The binder, a nanobody, covered a surface of a bacterial plasmid stabilization protein made up of an N-terminal strand and a helical face where hydrophobic side chains lay among glutamates. All structures and binding outcomes described here were computed, and none came from an assay.

The target sequence: MKIVWTDEALADIEWIVEQVAEYASPESAYRYLEEFEKIVELASHFPKMGKLGQVKGTRELYPIKGKYRIVYHQPSENILEVITVVMARKLYP

The starting binder sequence: QVQLQESGGGLVQPGGSLRLSCAASGFAGGSYYDYWVRQAPEKGLEWVSTIIGSNGKIYYADSVKGRFTVSRDNAKNTLYLQMNSLKPEDAAQYYCAKFGSDSSGGYGFYRGQGTQVTVSS

Predicted starting complex, target first:
């Protein structure tokens, strides 16, 4: 299944990676990005694995021991689209 | 289709230098993240360096800081790793990896087949 990231989701990832690199370590930032990529790749094979999201038609993944929330949906049967990545405690939408 | 090809590995004595290259094709635009990672026999992948595509900020693992320099040539779509003052513990299969958009508009994490660096006296 093809994985697509919105401009918002890419900006979210960049911000998270830079924050983690600054306030924890650059190695941790790499590990977080790796974990985000792995869970999204897994969801591309099992698109219903995410918890039903607060926004209709979306689902949510909780990587990094639940610290973050990845919101995604399927705009078609062959595309998984990552909409945003936020801290799990942050209100979404 | 996205392809990554590493080159420049080989056998070098301790204290020596090597320059690795990673030629990339099939990306629709610039990569969001460019990495070097490495794997010694029977070990997991070890992160070496990152370039963030949007601002060019560069990070290195502590074990290589001051000895390794990463750079890229966007016109040639090629990532480089200059390795100086090589140590036996630097011996590994080195992989470049990229997170970015392919020519069909999909996003993914891509890694090449790797190039071997051997350090021995």
């Amino acid at each position: 299944m093809k994985i697509v990231w919105t401009d918002e989701a890419l900006a979210d990832i960049e911000w998270i990676v830079e924050q983690v690199a600054e306030y924890a370590s650059p190695e941790s930032a790499y590990r977080y990005l790796e974990e985000f990529e792995k869970i999204v790749e897994l969801a591309s094979h099992f698109p219903k694995m995410g918890k039903l999201g607060q926004v209709k038609g979306t689902r949510e993944l909780y990587p990094i021991k639940g610290k973050y929330r990845i919101v995604y949906h399927q705009p078609s049967e062959n595309i998984l689209e990552v909409i945003t990545v936020v801290m799990a405690r942050k209100l979404y939408p | 289709q996205v392809q990554l090809q590493e080159s420049g590995g080989g056998l070098v004595q301790p204290g020596g230098s090597l320059r690795l290259s990673c030629a990339a094709s099939g990306f629709a635009g610039g990569s969001y993240y460019d990495y070097w990672v490495r794997q010694a026999p029977e070990k997991g992948l070890e992160w070496v360096s990152t370039i963030i595509g949007s601002n060019g900020k560069i990070y290195y693992a502590d074990s290589v800081k001051g000895r390794f320099t990463v750079s890229r040539d966007n016109a040639k779509n090629t990532l480089y790793l200059q390795m100086n003052s090589l140590k036996p513990e630097d011996a590994a299969q080195y992989y470049c990896a990229k997170f970015g958009s392919d020519s069909s508009g999909g996003y993914g994490f891509y890694r090449g087949q790797g190039t071997q660096v051997t350090v021995s006296s």

Residues were numbered sequentially along each chain, not by an antibody scheme. At the start, CDR3 lay against the target's strand and reached its L10 and E37, while CDR1 covered target L10, I13, Y30 and L33. CDR2 met target E14, E18, A21 and P26, and the binder's framework residues V37 and W47 rested on target Y30. Each design edited the best binder so far, called the incumbent, and was compared with it.

The Y32→W + F99→T design honestly looked like a step backward in the predictions. In CDR1, Y32 had rested on target L10, and in CDR3, F99 had covered target W5, L10 and E37. Neither replacement could be placed reliably. Threonine probably left that largely hydrophobic patch underfilled, but the bulkier tryptophan may also have been responsible.

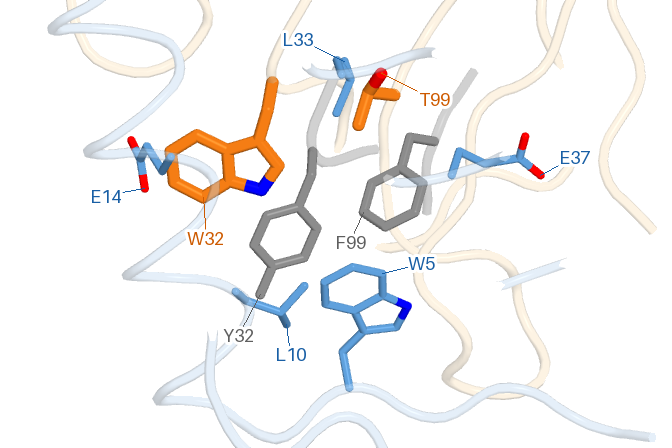
Y32→W + F99→T near target W5, L10, E14, L33 and E37, with old side chains gray, new ones orange and target residues blue. The close-ups each come from a single predicted structure, whose polar contacts are dashed; some don't hold up in repeat predictions, and the text doesn't count them.

After G106→T, predicted affinity increased. This CDR3 glycine had only grazed target K2 and I3, whereas threonine packed against I3. A small β-branched side chain suits an extended backbone, so it may have steadied the loop as well as adding contact. The edit was carried forward.

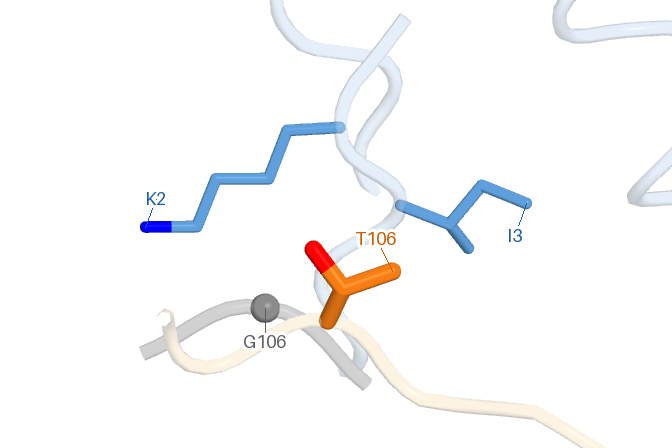
G106→T beside target K2 and I3.

Swapped into the incumbent, G108→N impaired modelled binding. The CDR3 glycine had brushed target E37, and asparagine made only glancing contact with target I3, E37 and E41. The amide plausibly took up room and shed water without finding a good partner in return.

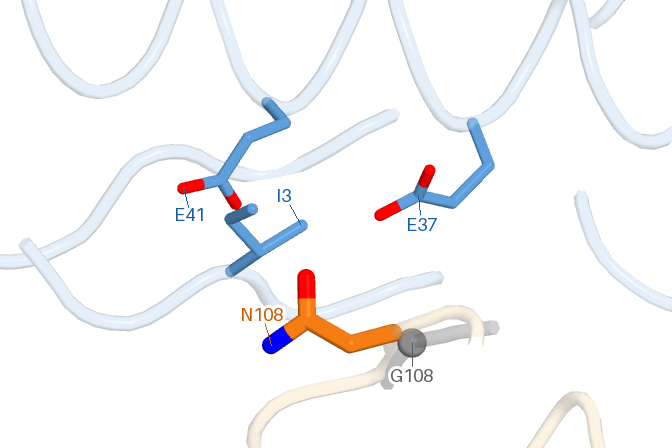
G108→N with target I3, E37 and E41.

The G105→W + G108→W design looked like a large predicted step backward. Both CDR3 glycines had lain lightly against the target, the first by its K2, I3 and V4 and the second by its E37. Neither tryptophan had a trustworthy position. Crowding was a likely cause, though it could not be assigned to either site.

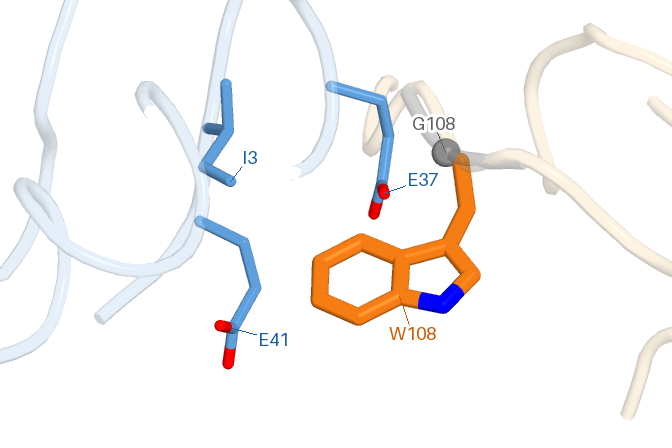
G108→W with target I3, E37 and E41.

Following Y32→F + S54→L, computed affinity decreased. Binder residue 32 shifted from target L10 to I13 and E14, and leucine gave up the CDR2 serine's hydrogen bond to target E14. The binder's I52 gained packing on target V17 and E18, but its Y33 and Y35 both lost contacts, suggesting an unfavorable rearrangement across the helical face.

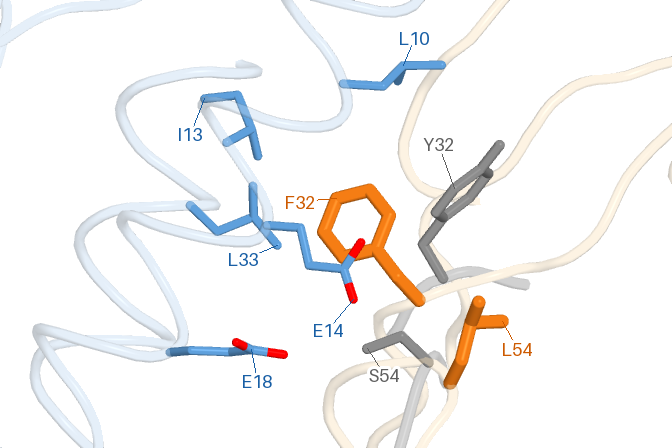
Y32→F + S54→L among target L10, I13, E14, E18 and L33.

Introducing Y59→I severely impaired predicted binding. In the incumbent, this CDR2 tyrosine lay against target A21 and P26 and hydrogen-bonded to target E22. The isoleucine's placement was uncertain. Rings stack well on proline, and a shorter side chain with no hydroxyl presumably could not replace either role.

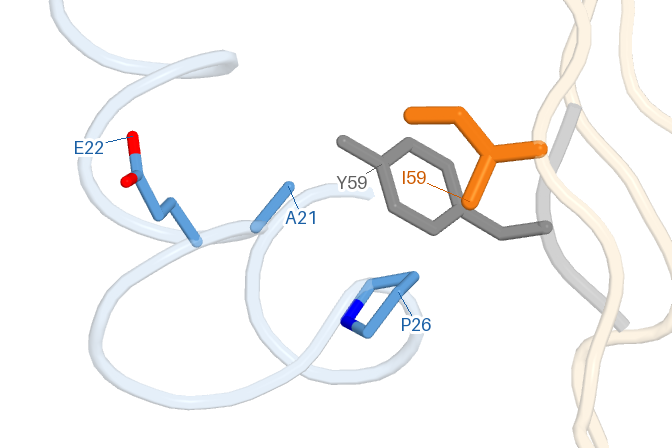
Y59→I near target A21, E22 and P26.

The I52→R design looked like an improvement in the predictions. In CDR2, isoleucine had scarcely reached target E18, while arginine packed against target E14 and E18 and formed salt bridges with both. The binder's Y33 and Y59 now hydrogen-bonded to that E18 in place of its N55, although Y33 let go of target I13 and the E14 backbone. Matching the acidic patch with a positive charge apparently outweighed the losses, and R52 joined T106 in the incumbent.

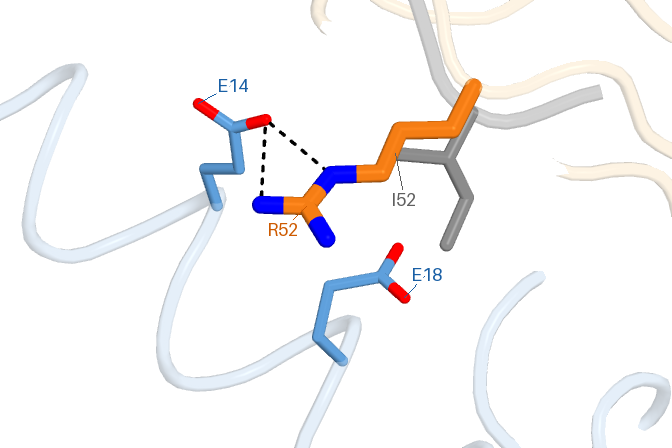
I52→R beside target E14 and E18.

With S104→R + Y107→P, expected affinity fell sharply. These CDR3 positions had used their backbones to hydrogen-bond to target K2 and I3, respectively, and both bonds vanished. Proline still packed against target W5 and L10, but the binder's F99 lost its contact with W5. Proline lacks an amide hydrogen and may have broken the strand pairing, though arginine's share was not isolated.

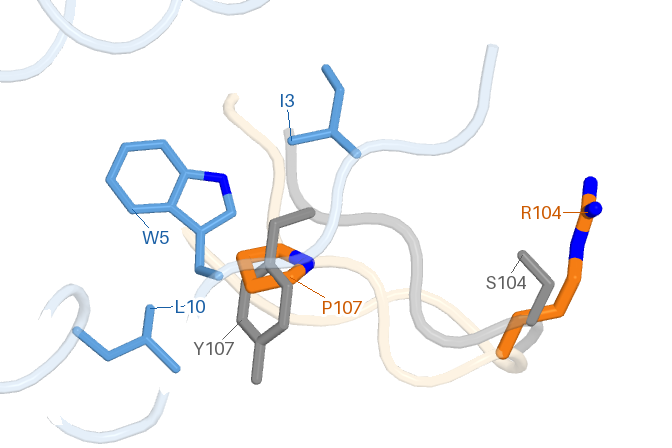
S104→R + Y107→P with target I3, W5 and L10.

Placed in the incumbent, F109→R weakened modelled binding. The CDR3 phenylalanine had spanned target Y30, L33, E34 and E37, and arginine kept only the glutamates, without forming a salt bridge. Hydrophobic contact seemed to have been traded for a charge that earned little.

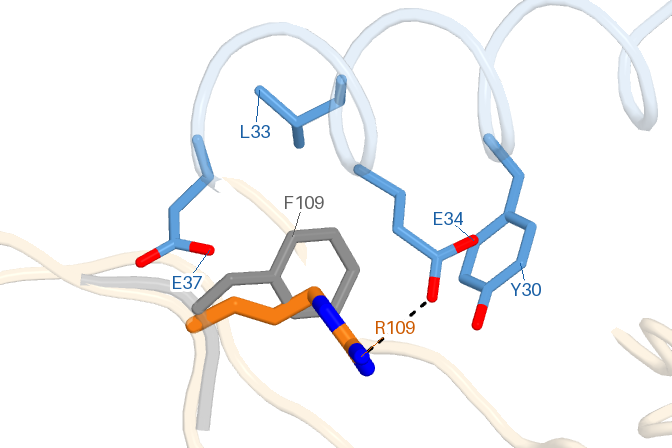
F109→R near target Y30, L33, E34 and E37.

As modelled, R52→Q + S104→I looked like a step backward. Glutamine only skimmed target E14 and E18, so the salt bridges disappeared, along with the bonds from binder Y33 and Y59 to target E18. Isoleucine preserved the backbone bond to target K2. The contacts therefore pointed toward the loss of arginine, without proving it the sole cause.

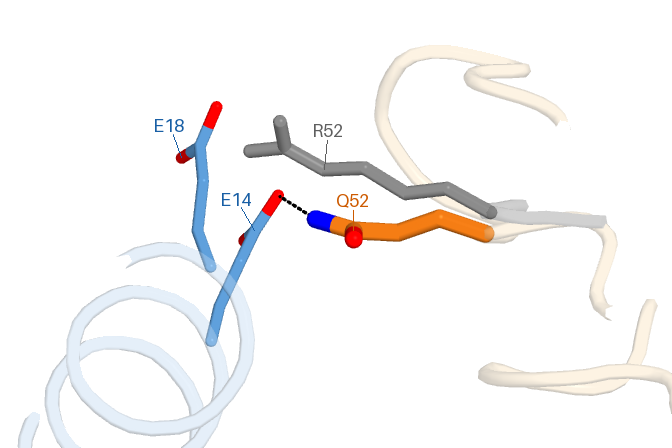
R52→Q beside target E14 and E18.

After Y32→I + F109→L, predicted affinity rose. Isoleucine kept the contact with target L10, while leucine held target E34 and E37 but no longer reached Y30 or L33. The binder's Y33 moved its packing from target L33 to E14. These contacts did not readily explain the gain, and neither edit could be credited alone. Both were carried forward.

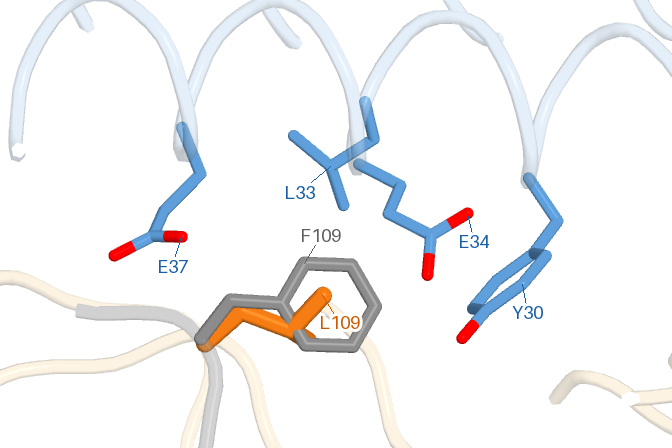
F109→L near target Y30, L33, E34 and E37.

Swapping in Y35→W + Y59→F greatly impaired computed binding. In CDR1, tryptophan still covered target Y30 and L33, but the binder's V37 and W47 lost Y30 as its L45 moved onto that ring. Phenylalanine at 59 lost the hydrogen bond to target E18 and had no lasting contact with A21 or P26. Extra bulk at 35, the missing hydroxyl at 59, or both could have unsettled the fit.

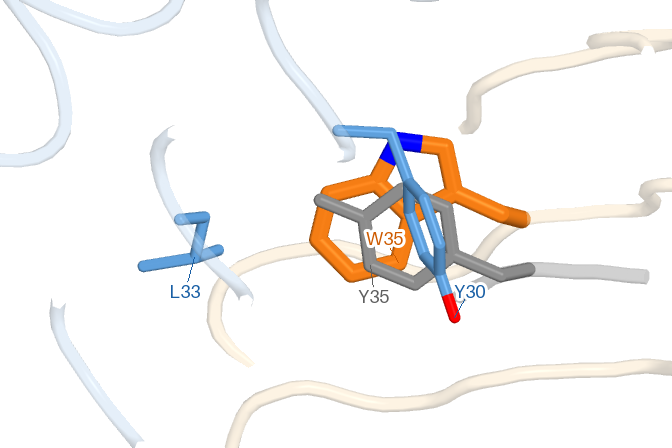
Y35→W with target Y30 and L33.

The L109→R design honestly looked like a major setback in the predictions. Leucine had packed against target E34 and E37, and arginine formed salt bridges with both, but it also came close to the positive charge of target K38. Since arginine had fared poorly here before, the cost of partly burying a charge probably exceeded the reward, with repulsion perhaps adding to it.

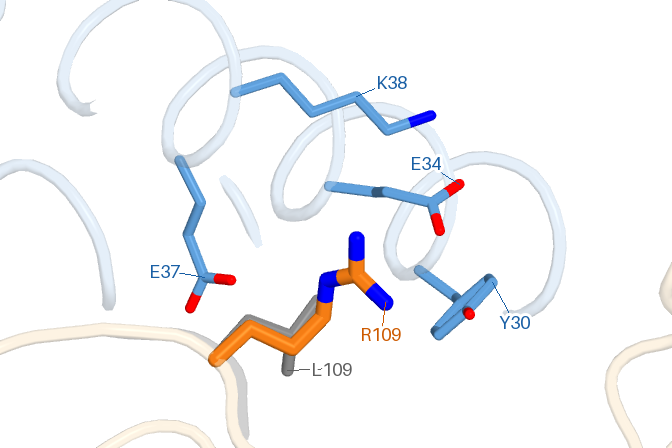
L109→R among target Y30, E34, E37 and K38.

Following I32→F + Y33→F, modelled affinity declined. Binder F32 kept target L10 and added E14. Binder F33 stayed on target E14 and V17 and gained L33, but lost both its packing and its hydrogen bond with target E18. Removing a hydroxyl from the acidic patch was a plausible cause, although the larger ring at 32 may have contributed.

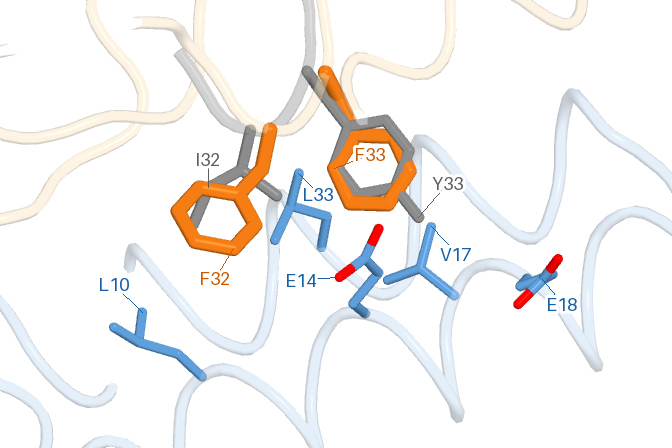
I32→F + Y33→F with target L10, E14, V17, E18 and L33.

Introduced alone, Y107→L left predicted binding about the same. Leucine retained the backbone pairing with target I3 and the packing on target W5, giving up only L10. This suggested that the backbone and some hydrophobic cover mattered more here than the ring itself. The incumbent kept its tyrosine.

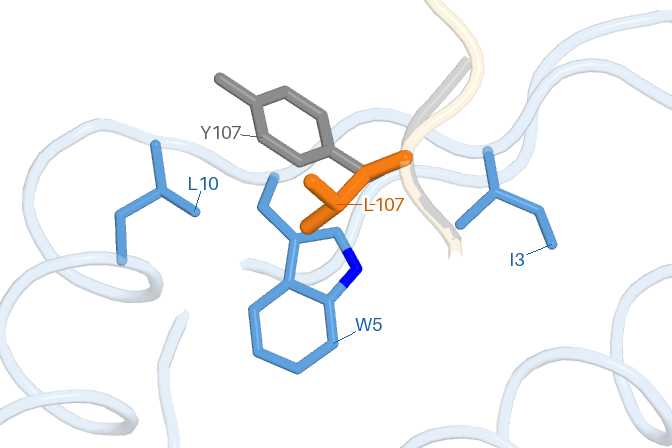
Y107→L near target I3, W5 and L10.

The Y59→L design looked like a predicted step backward. Leucine still touched target P26 but lost A21 and the hydrogen bond to E18. As with isoleucine and phenylalanine earlier, hydrophobicity alone seemed a poor substitute for a ring tipped with a hydroxyl.

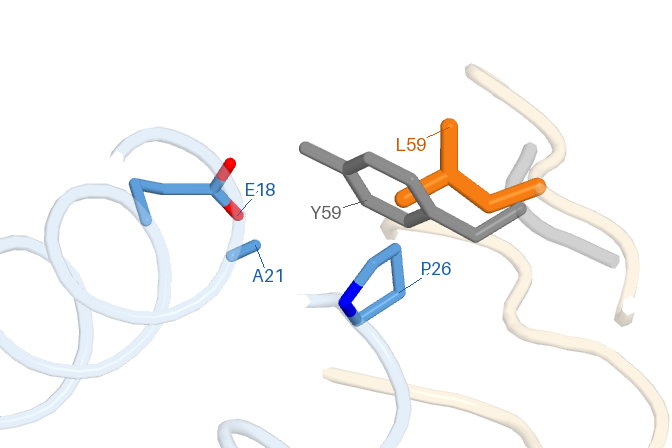
Y59→L beside target E18, A21 and P26.

With K57→Q, computed affinity was essentially maintained. The CDR2 lysine had made no persistent contact with the target, and glutamine merely brushed its E18. A charge this loosely engaged apparently mattered little, even near an acidic patch. The edit was not kept.

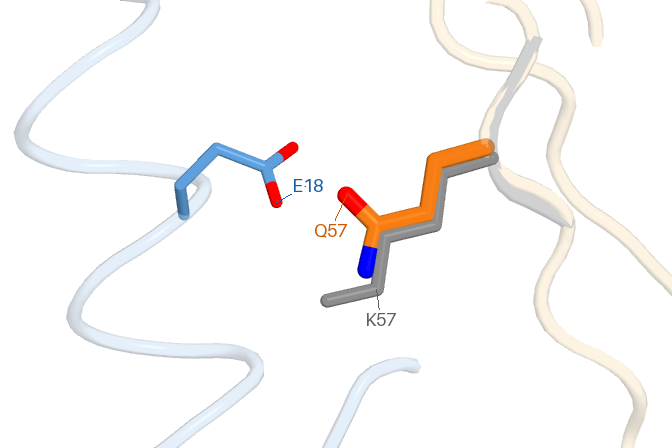
K57→Q near target E18.

Swapped into the incumbent, Y35→N badly impaired expected binding. Tyrosine had covered target Y30 and L33, whereas asparagine reached only Y30. The binder's Y33 shifted toward target L33 and away from E14 and E18, losing its hydrogen bond. The small polar side chain probably left a gap that drew its neighbor out of position.

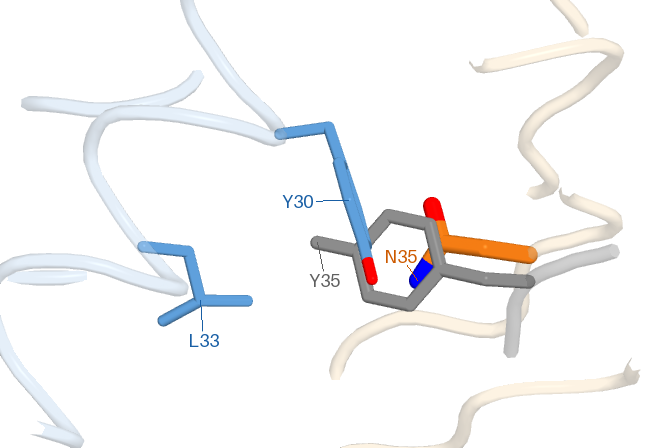
Y35→N with target Y30 and L33.

In the predictions, I32→Y + T106→Y looked like a step backward. Binder residue 32 stayed on target L10. Tyrosine at 106 lay on target K2 and V4 instead of I3, and the binder's S104 lost its backbone bond to K2. The large ring may have disturbed the strand contacts, but the return to tyrosine at 32 could also have counted.

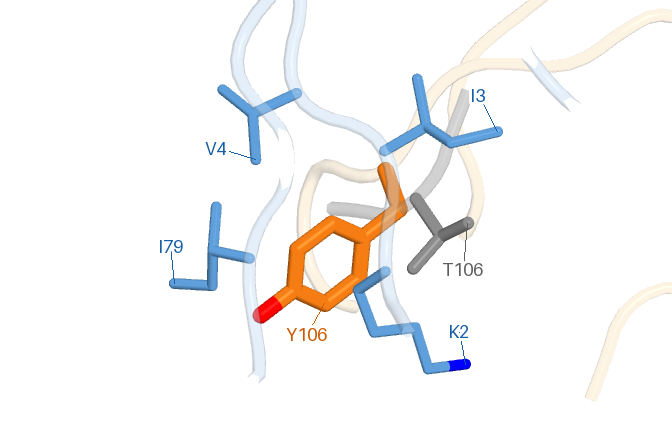
T106→Y among target K2, I3, V4 and I79.

The best design overall carried Y32→I + I52→R + G106→T + F109→L. It was predicted to bind far better than the start, and its interface was modelled with confidence.

Its sequence: QVQLQESGGGLVQPGGSLRLSCAASGFAGGSIYDYWVRQAPEKGLEWVSTIRGSNGKIYYADSVKGRFTVSRDNAKNTLYLQMNSLKPEDAAQYYCAKFGSDSSGTYGLYRGQGTQVTVSS

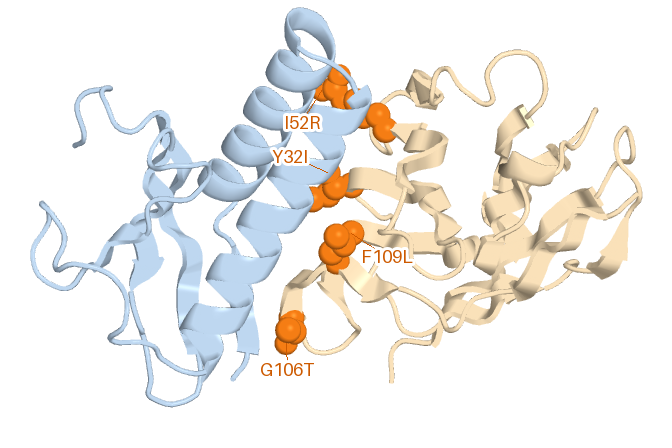
The whole final complex, with the target pale blue, the binder pale orange and the side chains that differ from the start as orange spheres.

Along the target's strand, the predictions favored backbone hydrogen bonds from binder positions 104 and 107, a compact threonine at 106 against target I3, and tyrosine or leucine at 107 over target W5. At target E14 and E18, they favored the binder's arginine at 52, surrounded by the hydroxyls of its Y33, S54 and Y59, with that last ring also covering target A21 and P26. Over target Y30 and L33, they preferred tyrosine at binder position 35, in a patch shared with the binder's V37, W47 and F99. Isoleucine at 32 and leucine at 109 were favored as a pair.

The predictions argued against replacing the binder's Y35 or Y59, enlarging its G108, or putting arginine at 109, despite the glutamates nearby. Proline at 107, threonine at 99 and large rings at 105 or 106 were also suspect, though each was seen only alongside another edit.